Researcher: The target is an acyl carrier protein from Paenibacillus chitinolyticus, with this sequence: MGSEQVAAAVRDILGRIKRLDKPVEPDRNLIEYGYDSMNIMQLIVDLEIHFGIAFPEEQLLTSNFSTIDSIVSLIEAGLNK

The starting antibody Fv, numbered sequentially along each chain, is: VH: QVQLQQSDAELVKPGASVKISCKASGYTFNNYLMHWAKQKPEQGLEWIGYIYMGSGSTKYNEKFKGKATLTADKSSSTAYMQLNSLTSEDSAVYFCKRGLVIHWGQGTTLTVSS VL: DIQMTQSPASLSVSVGETVTITCRASENIEGGIAWYQQKQGKSPQLLVYAGSTLADGVPSRFSGSGSGTQYSLKINSLQSEDFGSYYCQHLISSPRTFGGGTRLEIK

Computed backbone of the complex, before any changes:
Amino acid sequence: MGSEQVAAAVRDILGRIKRLDKPVEPDRNLIEYGYDSMNIMQLIVDLEIHFGIAFPEEQLLTSNFSTIDSIVSLIEAGLNK
Amino acid sequence: QVQLQQSDAELVKPGASVKISCKASGYTFNNYLMHWAKQKPEQGLEWIGYIYMGSGSTKYNEKFKGKATLTADKSSSTAYMQLNSLTSEDSAVYFCKRGLVIHWGQGTTLTVSS
Amino acid sequence: DIQMTQSPASLSVSVGETVTITCRASENIEGGIAWYQQKQGKSPQLLVYAGSTLADGVPSRFSGSGSGTQYSLKINSLQSEDFGSYYCQHLISSPRTFGGGTRLEIK
């Protein structure tokens, strides 16, 4: 599964969690778009459900899910193990 | 359809060991956590730990280290939990679960009686 | 370790009533909570996650709320199929402990 396909799925999930006026820039912190800590917890669960993966315990911090780029990297690491 | 099918109920004597299986079918992706939980009669659920089906890496609740051993057979998509040195305190229903919150197995009842 | 204190332990209620079940976490869990329904002899089924997000297919009479350390599951206009046990679970770190459960009996 390629990085562009992963990013597209992440963006779709983000849009379902919170409706946005503009696209999320891949290197911008999601907090700048109004995602709070509950939104990030929902994102983590939705990502695990969608991709059928589990994030390692040490990665389950809301700060590790701060940008699309960081989220894509975490998912790709889980898919490639 | 995603399904988790667990092995049948077990009746065993104190001091023995038992191995409970959980076979996954209908999943597209093979790299996921299989969690295990214990539920004693009329009591709550306890998280035992997980195994990462792709690599075999495990994480345990400290309470269950030495009691439970989690393994996986990737070729059959089956996770296993072995419980050692059984006592009556191990009598419970044991569940497997895929991921953090969804897709539970049907449960396996373990009865340890003298 | 994070402990989840769930109350009440049991209730006997009539169809049509409103029920509230609470869980208190021993530390801030930032909405990382799930609620499950468990029917007699069945496995738990997800109702609510991330504090207030309903799982697919869950009736709108169920709702979750709370923040910080205090969380609730509410069932409006209780139906006969809502009989069973309910559990909360935090999703923050290992061990991901469960609340003690609430047995809901319908008169």

Modeller: Every structure and outcome here is a computed prediction, and none rests on measured binding.

Researcher: What comes of tryptophan in place of heavy-chain Asn31, with glutamate in place of heavy-chain Tyr52?

Modeller: Asn31 hydrogen-bonds to the backbone of target Lys81, and Tyr52 grazes target Ala54 and Lys81. The variant comes out about level with the starting design, which remains the reference. The tryptophan rests against target Pro56, Gly78 and Lys81, while the glutamate just reaches Pro56. Added packing may simply offset the lost hydrogen bond.

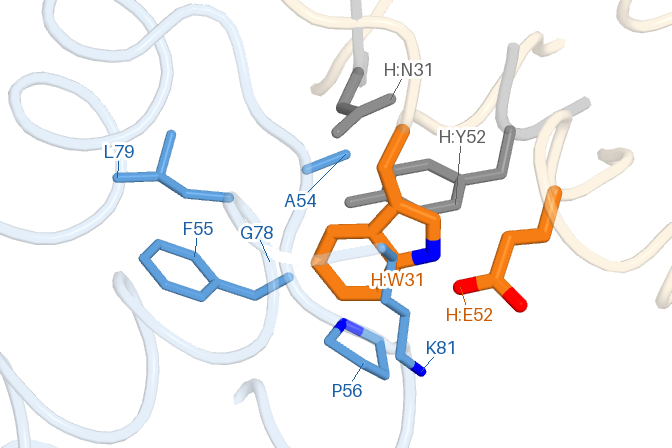
Tryptophan and glutamate in place of heavy-chain Asn31 and Tyr52, with old side chains gray, new ones orange, and target residues including Pro56, Gly78 and Lys81 blue. Only one of the repeated predictions is pictured each time, with dashes for its possible hydrogen bonds; the discussion ignores those that don't recur across predictions.

Researcher: And leucine in place of heavy-chain Asn31, with tyrosine in place of heavy-chain Leu33?

Modeller: Asn31 has that bond to target Lys81, and Leu33 lies against target Ala54. Again the result roughly matches the reference, which stays. The leucine contacts target Gly78 and Lys81, and the tyrosine spans target Phe55, Pro56 and Glu57, bonding to the Glu57 backbone. The broader contact brings no evident advantage.

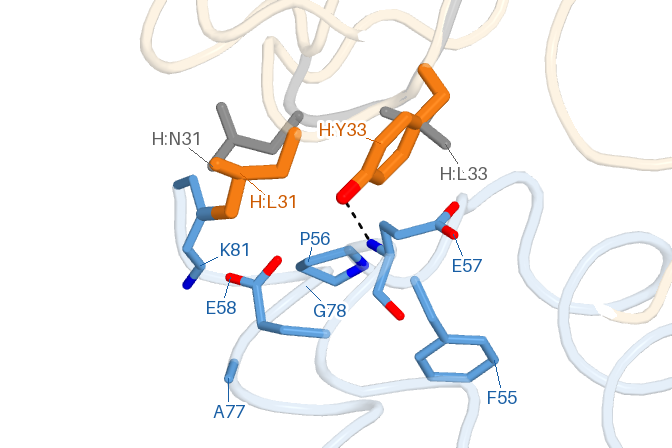
Leucine and tyrosine in place of heavy-chain Asn31 and Leu33, with target Phe55, Pro56, Glu57, Gly78 and Lys81.

Researcher: What about threonine in place of light-chain Glu30 and alanine in place of light-chain Ser94?

Modeller: Glu30 sits against target Ser37, and Ser94 hydrogen-bonds to target Glu57 through both backbone and side chain. This variant underperforms in silico. It cannot be placed reliably on the target, so its contacts are unknown. Losing the serine hydroxyl is a plausible cause, though either edit could contribute.

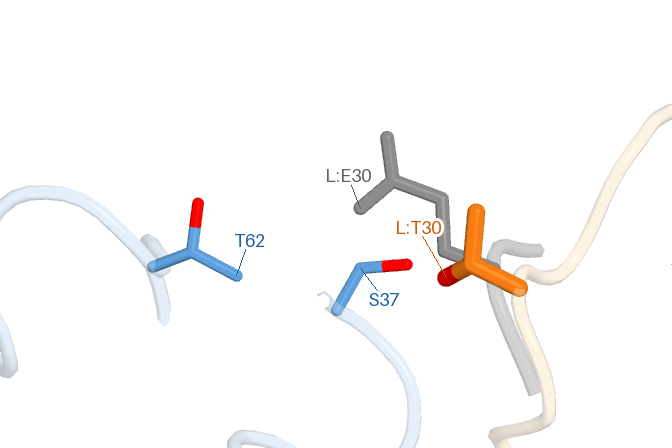
Threonine in place of light-chain Glu30, with target Ser37 and Thr62.

Researcher: How about valine in place of light-chain Tyr49, plus tyrosine in place of light-chain Arg96?

Modeller: Tyr49, a framework residue, covers target Gln42, Val45 and Asp46 and hydrogen-bonds to Asp46. Arg96 forms a salt bridge with target Glu57. The pair underperforms the reference, and no dependable complex emerges. Valine is short and nonpolar and tyrosine has no positive charge, so two target carboxylates probably lose their partners together.

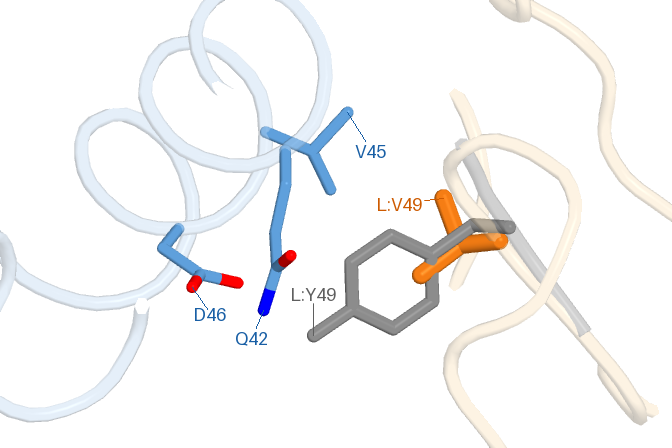
Valine in place of light-chain Tyr49, with target Gln42, Val45 and Asp46.

Researcher: What happens with tyrosine in place of light-chain Gly32 and alanine in place of light-chain Leu91?

Modeller: Both original residues brush target Met41, and Leu91 also brushes target Val45. The reference outperforms this variant, whose position on the target is uncertain. A ring may crowd the Met41 helix, or the shorter alanine may leave its loop less supported.

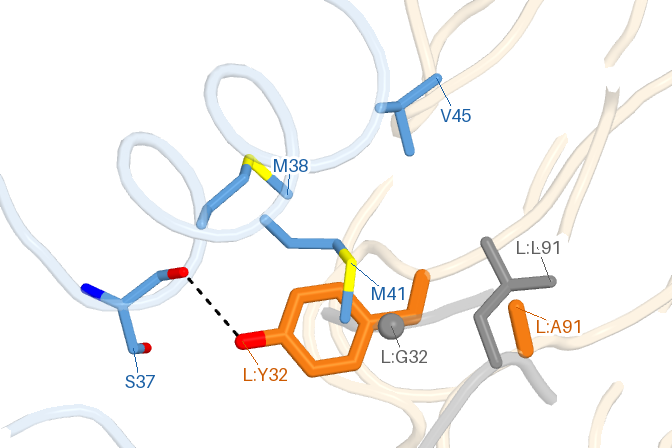
Tyrosine and alanine in place of light-chain Gly32 and Leu91, with target Ser37, Met38, Met41 and Val45.

Researcher: And aspartate in place of light-chain Gly32, by itself?

Modeller: The glycine has only that faint contact with target Met41. Aspartate underperforms in silico, leaving no trustworthy structure to inspect. A charge beside methionine may be unfavorable, or there may be little room for any side chain.

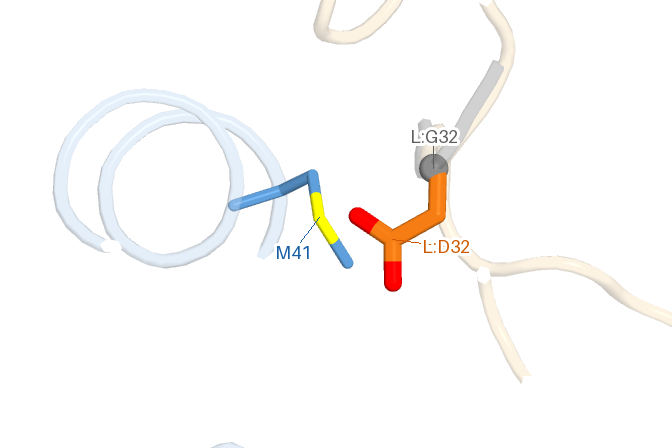
Aspartate in place of light-chain Gly32, with target Met41.

Researcher: What of lysine in place of light-chain Ala50, with glycine in place of light-chain Ser94?

Modeller: Ala50 nestles against target Met41 and Gln42, while Ser94 makes its hydrogen bonds to target Glu57. The variant underperforms, and its binding arrangement is unresolved. Lysine may be too long for the alanine's space, and glycine gives up the hydroxyl, but their effects cannot be separated.

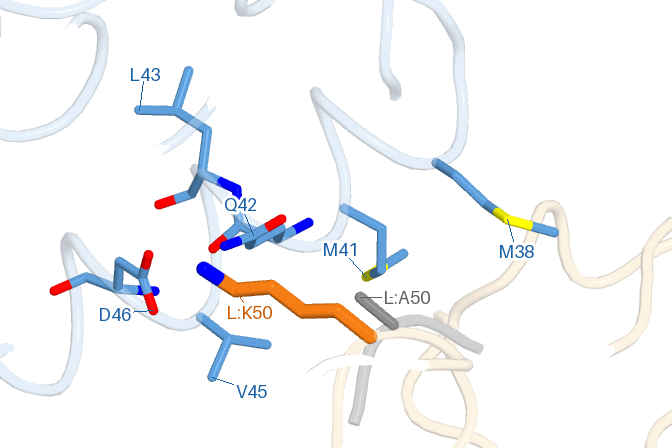
Lysine in place of light-chain Ala50, with target Met38, Met41, Gln42 and Val45.

Researcher: How does aspartate in place of light-chain Thr53 fare?

Modeller: Thr53, in CDR-L2, both touches and hydrogen-bonds to target Gln42. The edit underperforms the reference, with no convincing placement on the target. Aspartate lacks threonine's methyl and its hydrogen-bond donor, and adds charge near an acidic helix, any of which could matter.

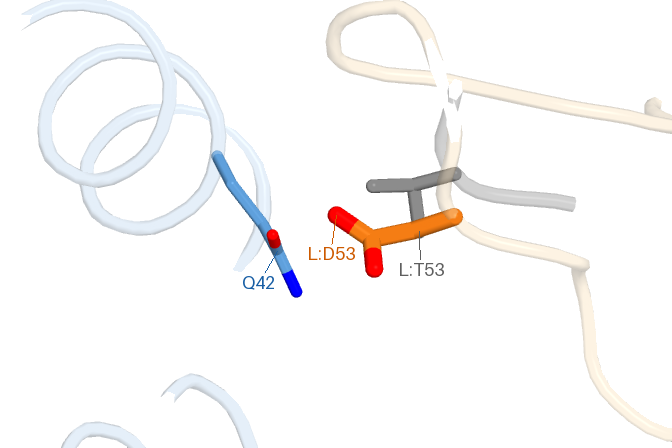
Aspartate in place of light-chain Thr53, with target Gln42.

Researcher: What about asparagine in place of light-chain Gly31 and leucine in place of light-chain Ile92?

Modeller: Gly31 skims target Met38 and Met41, and Ile92 skims target Met41 and Leu60. In silico, the combination underperforms. No reliable complex is predicted, and such marginal original contacts do not explain the loss.

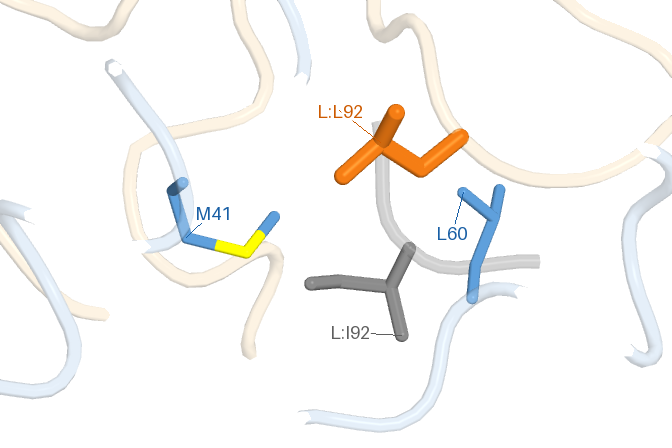
Leucine in place of light-chain Ile92, with target Met41 and Leu60.

Researcher: And isoleucine in place of light-chain Gly32?

Modeller: The reference, with its glycine just reaching target Met41, outperforms this variant. The new contacts cannot be assigned with confidence. Since a hydrophobic residue loses out as well as a charged one, limited space or a need for glycine's backbone freedom seems likelier than polarity alone.

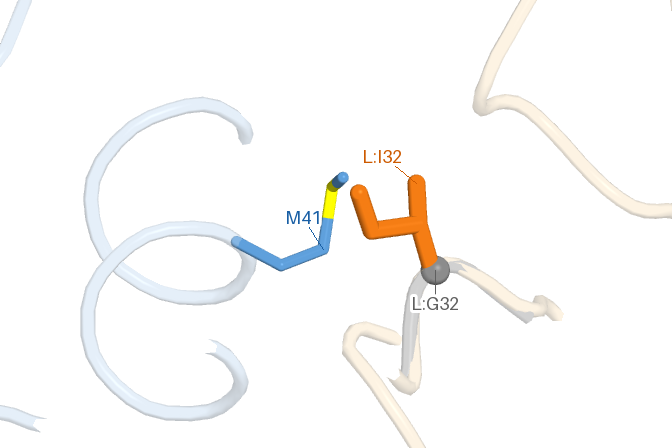
Isoleucine in place of light-chain Gly32, with target Met41.

Researcher: What does aspartate in place of heavy-chain Tyr32 do?

Modeller: This CDR-H1 tyrosine makes glancing contact with target Gly52, Ile53 and Ala54. The variant outperforms by a wide margin and becomes the reference. The aspartate itself only grazes Ala54, but its neighbors rearrange. Heavy-chain Asn30 meets target Lys81, heavy-chain Leu33 moves from target Ala54 to Glu57, and heavy-chain Tyr52 bonds to the Glu57 backbone. Heavy-chain Asn31 loses its bond to Lys81. Removing the bulky ring may let the loops settle differently, as the aspartate's own contact does not explain the gain.

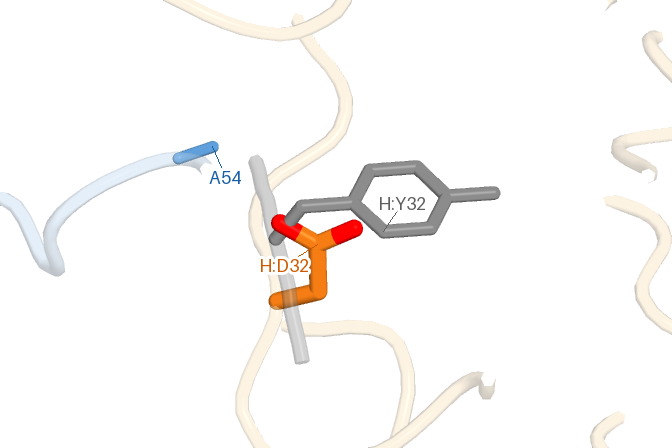
Aspartate in place of heavy-chain Tyr32, with target Ala54.

Researcher: On that background, what about serine in place of heavy-chain Phe29 and phenylalanine in place of light-chain Ile92?

Modeller: Phe29 now has no consistent target contact, and Ile92 lightly touches target Met41 and Leu60. This variant outperforms the reference, so both edits carry forward. The new phenylalanine lies against target Met41, Ile44, Val45 and Leu60, a hydrophobic patch suited to a broad ring. The serine hydrogen-bonds to the backbone of target Gly52.

The binder also shifts. Heavy-chain Asn31 gains contact with target Ile53, a backbone-to-backbone bond with target Ala54 and a bond to the target Gly78 backbone, while some heavy-chain packing against target Glu57 and Lys81 disappears. Either edit, or both, could supply the benefit.

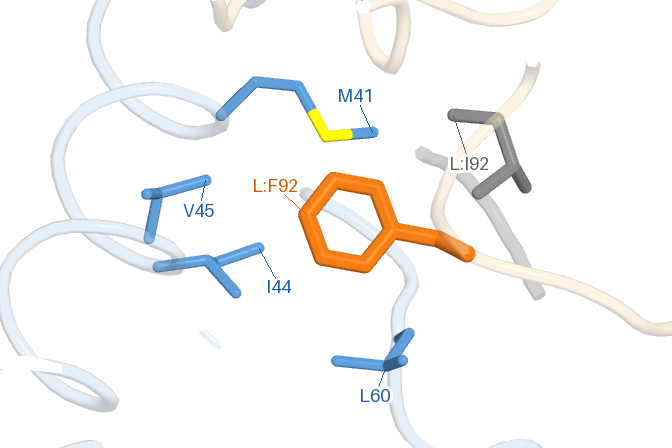
Phenylalanine in place of light-chain Ile92, with target Met41, Ile44, Val45 and Leu60.

Researcher: What follows from aspartate in place of light-chain Glu30 and proline in place of light-chain Ser94?

Modeller: In this reference Glu30 hydrogen-bonds to target Thr62, and Ser94 still holds target Glu57. The variant underperforms by a long way. The aspartate bonds to target Ser37 instead, and proline, with neither a backbone NH nor a hydroxyl, merely leans on Glu57. The binder moves, breaking the heavy-chain bonds to target Gly52 and Ala54. Local losses may therefore spread across the interface.

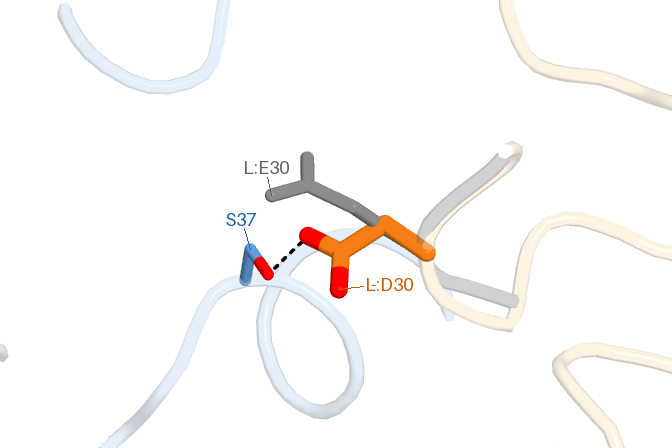
Aspartate in place of light-chain Glu30, with target Ser37.

Researcher: How about isoleucine in place of heavy-chain Leu33, with alanine in place of heavy-chain Ile102?

Modeller: Leu33 is back against target Ala54, while Ile102, in CDR-H3, has no stable contact with the target. The pair outperforms in silico and gives the new reference. The isoleucine keeps the Ala54 contact, and the alanine still has no steady partner. Heavy-chain Tyr52 gains packing with target Phe55 and a bond to the target Glu57 backbone. That suggests an indirect effect on loop positioning, attributable to neither edit alone.

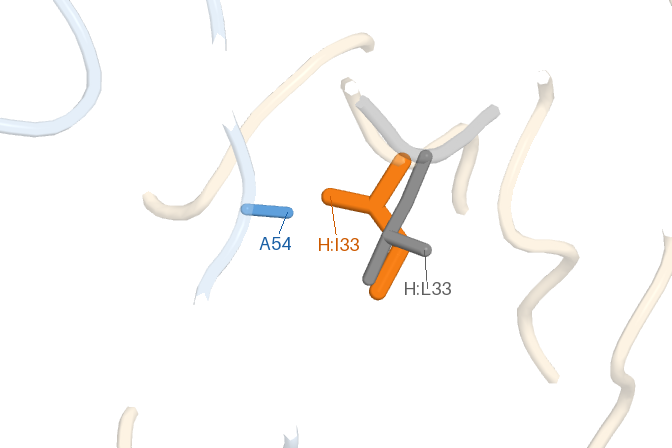
Isoleucine in place of heavy-chain Leu33, with target Ala54.

Researcher: And tryptophan in place of heavy-chain Leu100, with threonine in place of light-chain Phe92?

Modeller: Leu100 contacts target Val45 and Glu48, and Phe92 covers the hydrophobic patch. This variant underperforms the reference. The tryptophan keeps Val45 and hydrogen-bonds to Glu48, but the threonine reaches only target Met41 and Leu60. Heavy-chain Tyr52 also loses its recently gained contacts. Thinner coverage of the patch may outweigh the new bond, although tryptophan's bulk could contribute.

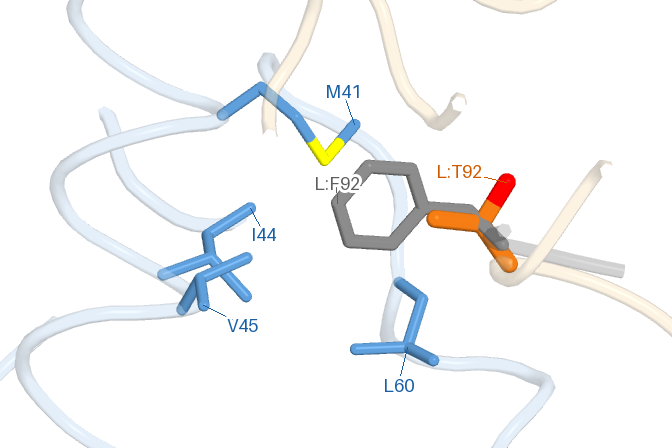
Threonine in place of light-chain Phe92, with target Met41, Ile44, Val45 and Leu60.

Researcher: What about proline in place of light-chain Gly32?

Modeller: The glycine still only brushes target Met41. Proline underperforms heavily. It makes fuller contact with Met41, but the binder shifts and heavy-chain Asn31 loses its bonds to the target backbone at Ala54 and Leu79. New bonds elsewhere apparently fail to compensate. As with the other replacements here, the site seems to need glycine's small size or flexibility.

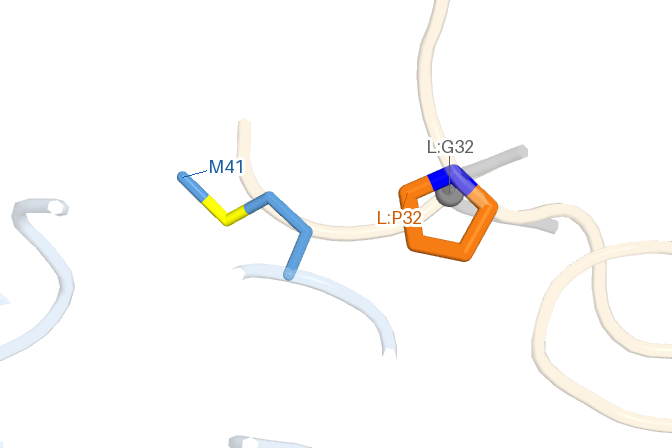
Proline in place of light-chain Gly32, with target Met41.

Researcher: How does proline in place of light-chain Ser94 fare alone?

Modeller: Ser94 bonds to target Glu57 through backbone and side chain. The single edit underperforms in silico. Proline scarcely reaches Glu57, and as the binder moves, heavy-chain Tyr50 loses its own bond to that glutamate. Heavy-chain Asn31 also loses its bonds to target Ala54 and Leu79. The serine's hydrogen bonds probably help orient the binder, though proline's rigidity may matter too.

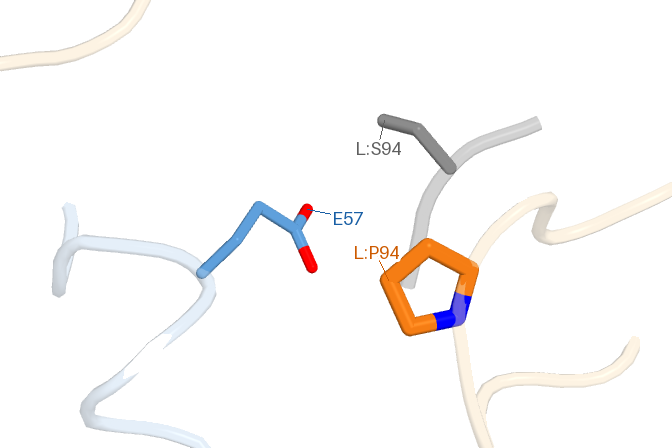
Proline in place of light-chain Ser94, with target Glu57.

Researcher: What happens with serine in place of both heavy-chain Asp32 and heavy-chain Ile33?

Modeller: Asp32 sits near target Glu48, another negative charge, and Ile33 rests on target Ala54. The variant is roughly on a par with the reference, which is retained. Heavy-chain Ser32 contacts target Ile53, heavy-chain Ser33 hardly meets Ala54, and heavy-chain Lys59 loses its salt bridge with target Glu57. Relief of charge repulsion may balance those losses.

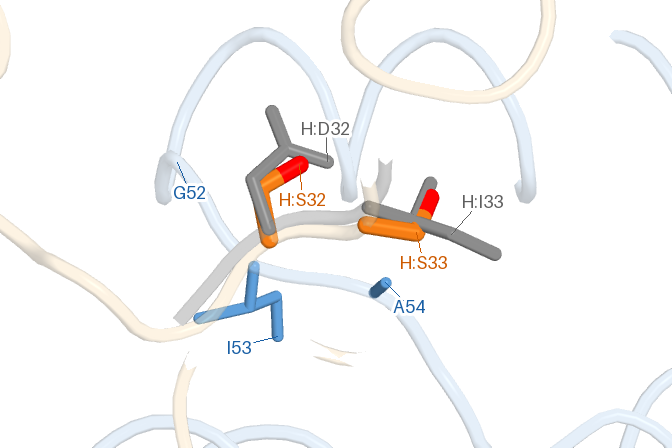
Serines in place of heavy-chain Asp32 and Ile33, with target Gly52, Ile53 and Ala54.

Researcher: Which design is best overall?

Modeller: The one carrying heavy-chain Ser29, Asp32, Ile33 and Ala102 with light-chain Phe92. It far outperforms the starting design in silico, and its interface is confidently predicted. Its sequence is: VH: QVQLQQSDAELVKPGASVKISCKASGYTSNNDIMHWAKQKPEQGLEWIGYIYMGSGSTKYNEKFKGKATLTADKSSSTAYMQLNSLTSEDSAVYFCKRGLVAHWGQGTTLTVSS VL: DIQMTQSPASLSVSVGETVTITCRASENIEGGIAWYQQKQGKSPQLLVYAGSTLADGVPSRFSGSGSGTQYSLKINSLQSEDFGSYYCQHLFSSPRTFGGGTRLEIK

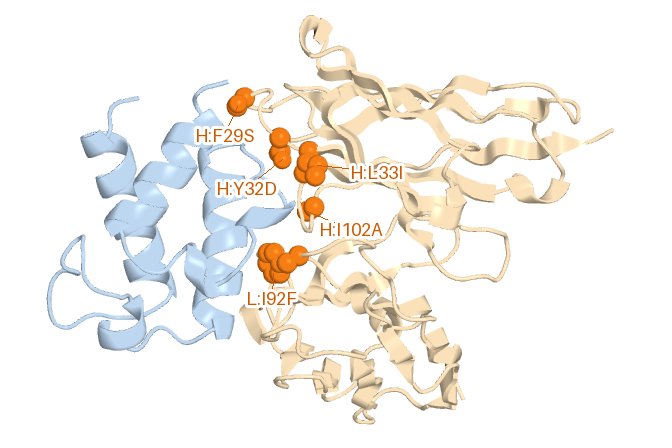
The final complex, with the target pale blue, the binder pale orange and side chains that differ from the start as orange spheres.

Researcher: So what does this target want from a binder?

Modeller: On the target's Met41, Ile44, Val45 and Leu60 patch, the predictions favor a large hydrophobic ring at light-chain position 92, although that position only changes in paired edits. Along the same helix they favor keeping light-chain Gly32 and Ala50 small, heavy-chain Leu100 against target Val45, and light-chain Tyr49 and Thr53 bonded to target Asp46 and Gln42.

Around target Glu57 they favor hydrogen-bond donors and positive charges, supplied by light-chain Ser94 and Arg96 and heavy-chain Tyr50, Tyr52 and Lys59. The target backbone at Gly52, Ala54, Gly78 and Leu79 is met by small polar residues, heavy-chain Ser29 and Asn31. At heavy-chain position 32, something smaller than tyrosine appears preferable, and negative charge may be unnecessary.

The predictions weigh against replacing light-chain Gly32, against proline at light-chain position 94 and against aspartate at light-chain position 53. They also disfavor variants that strip partners from target Glu57 on the light chain, or that gain a local contact while losing the bond to the target Ala54 backbone.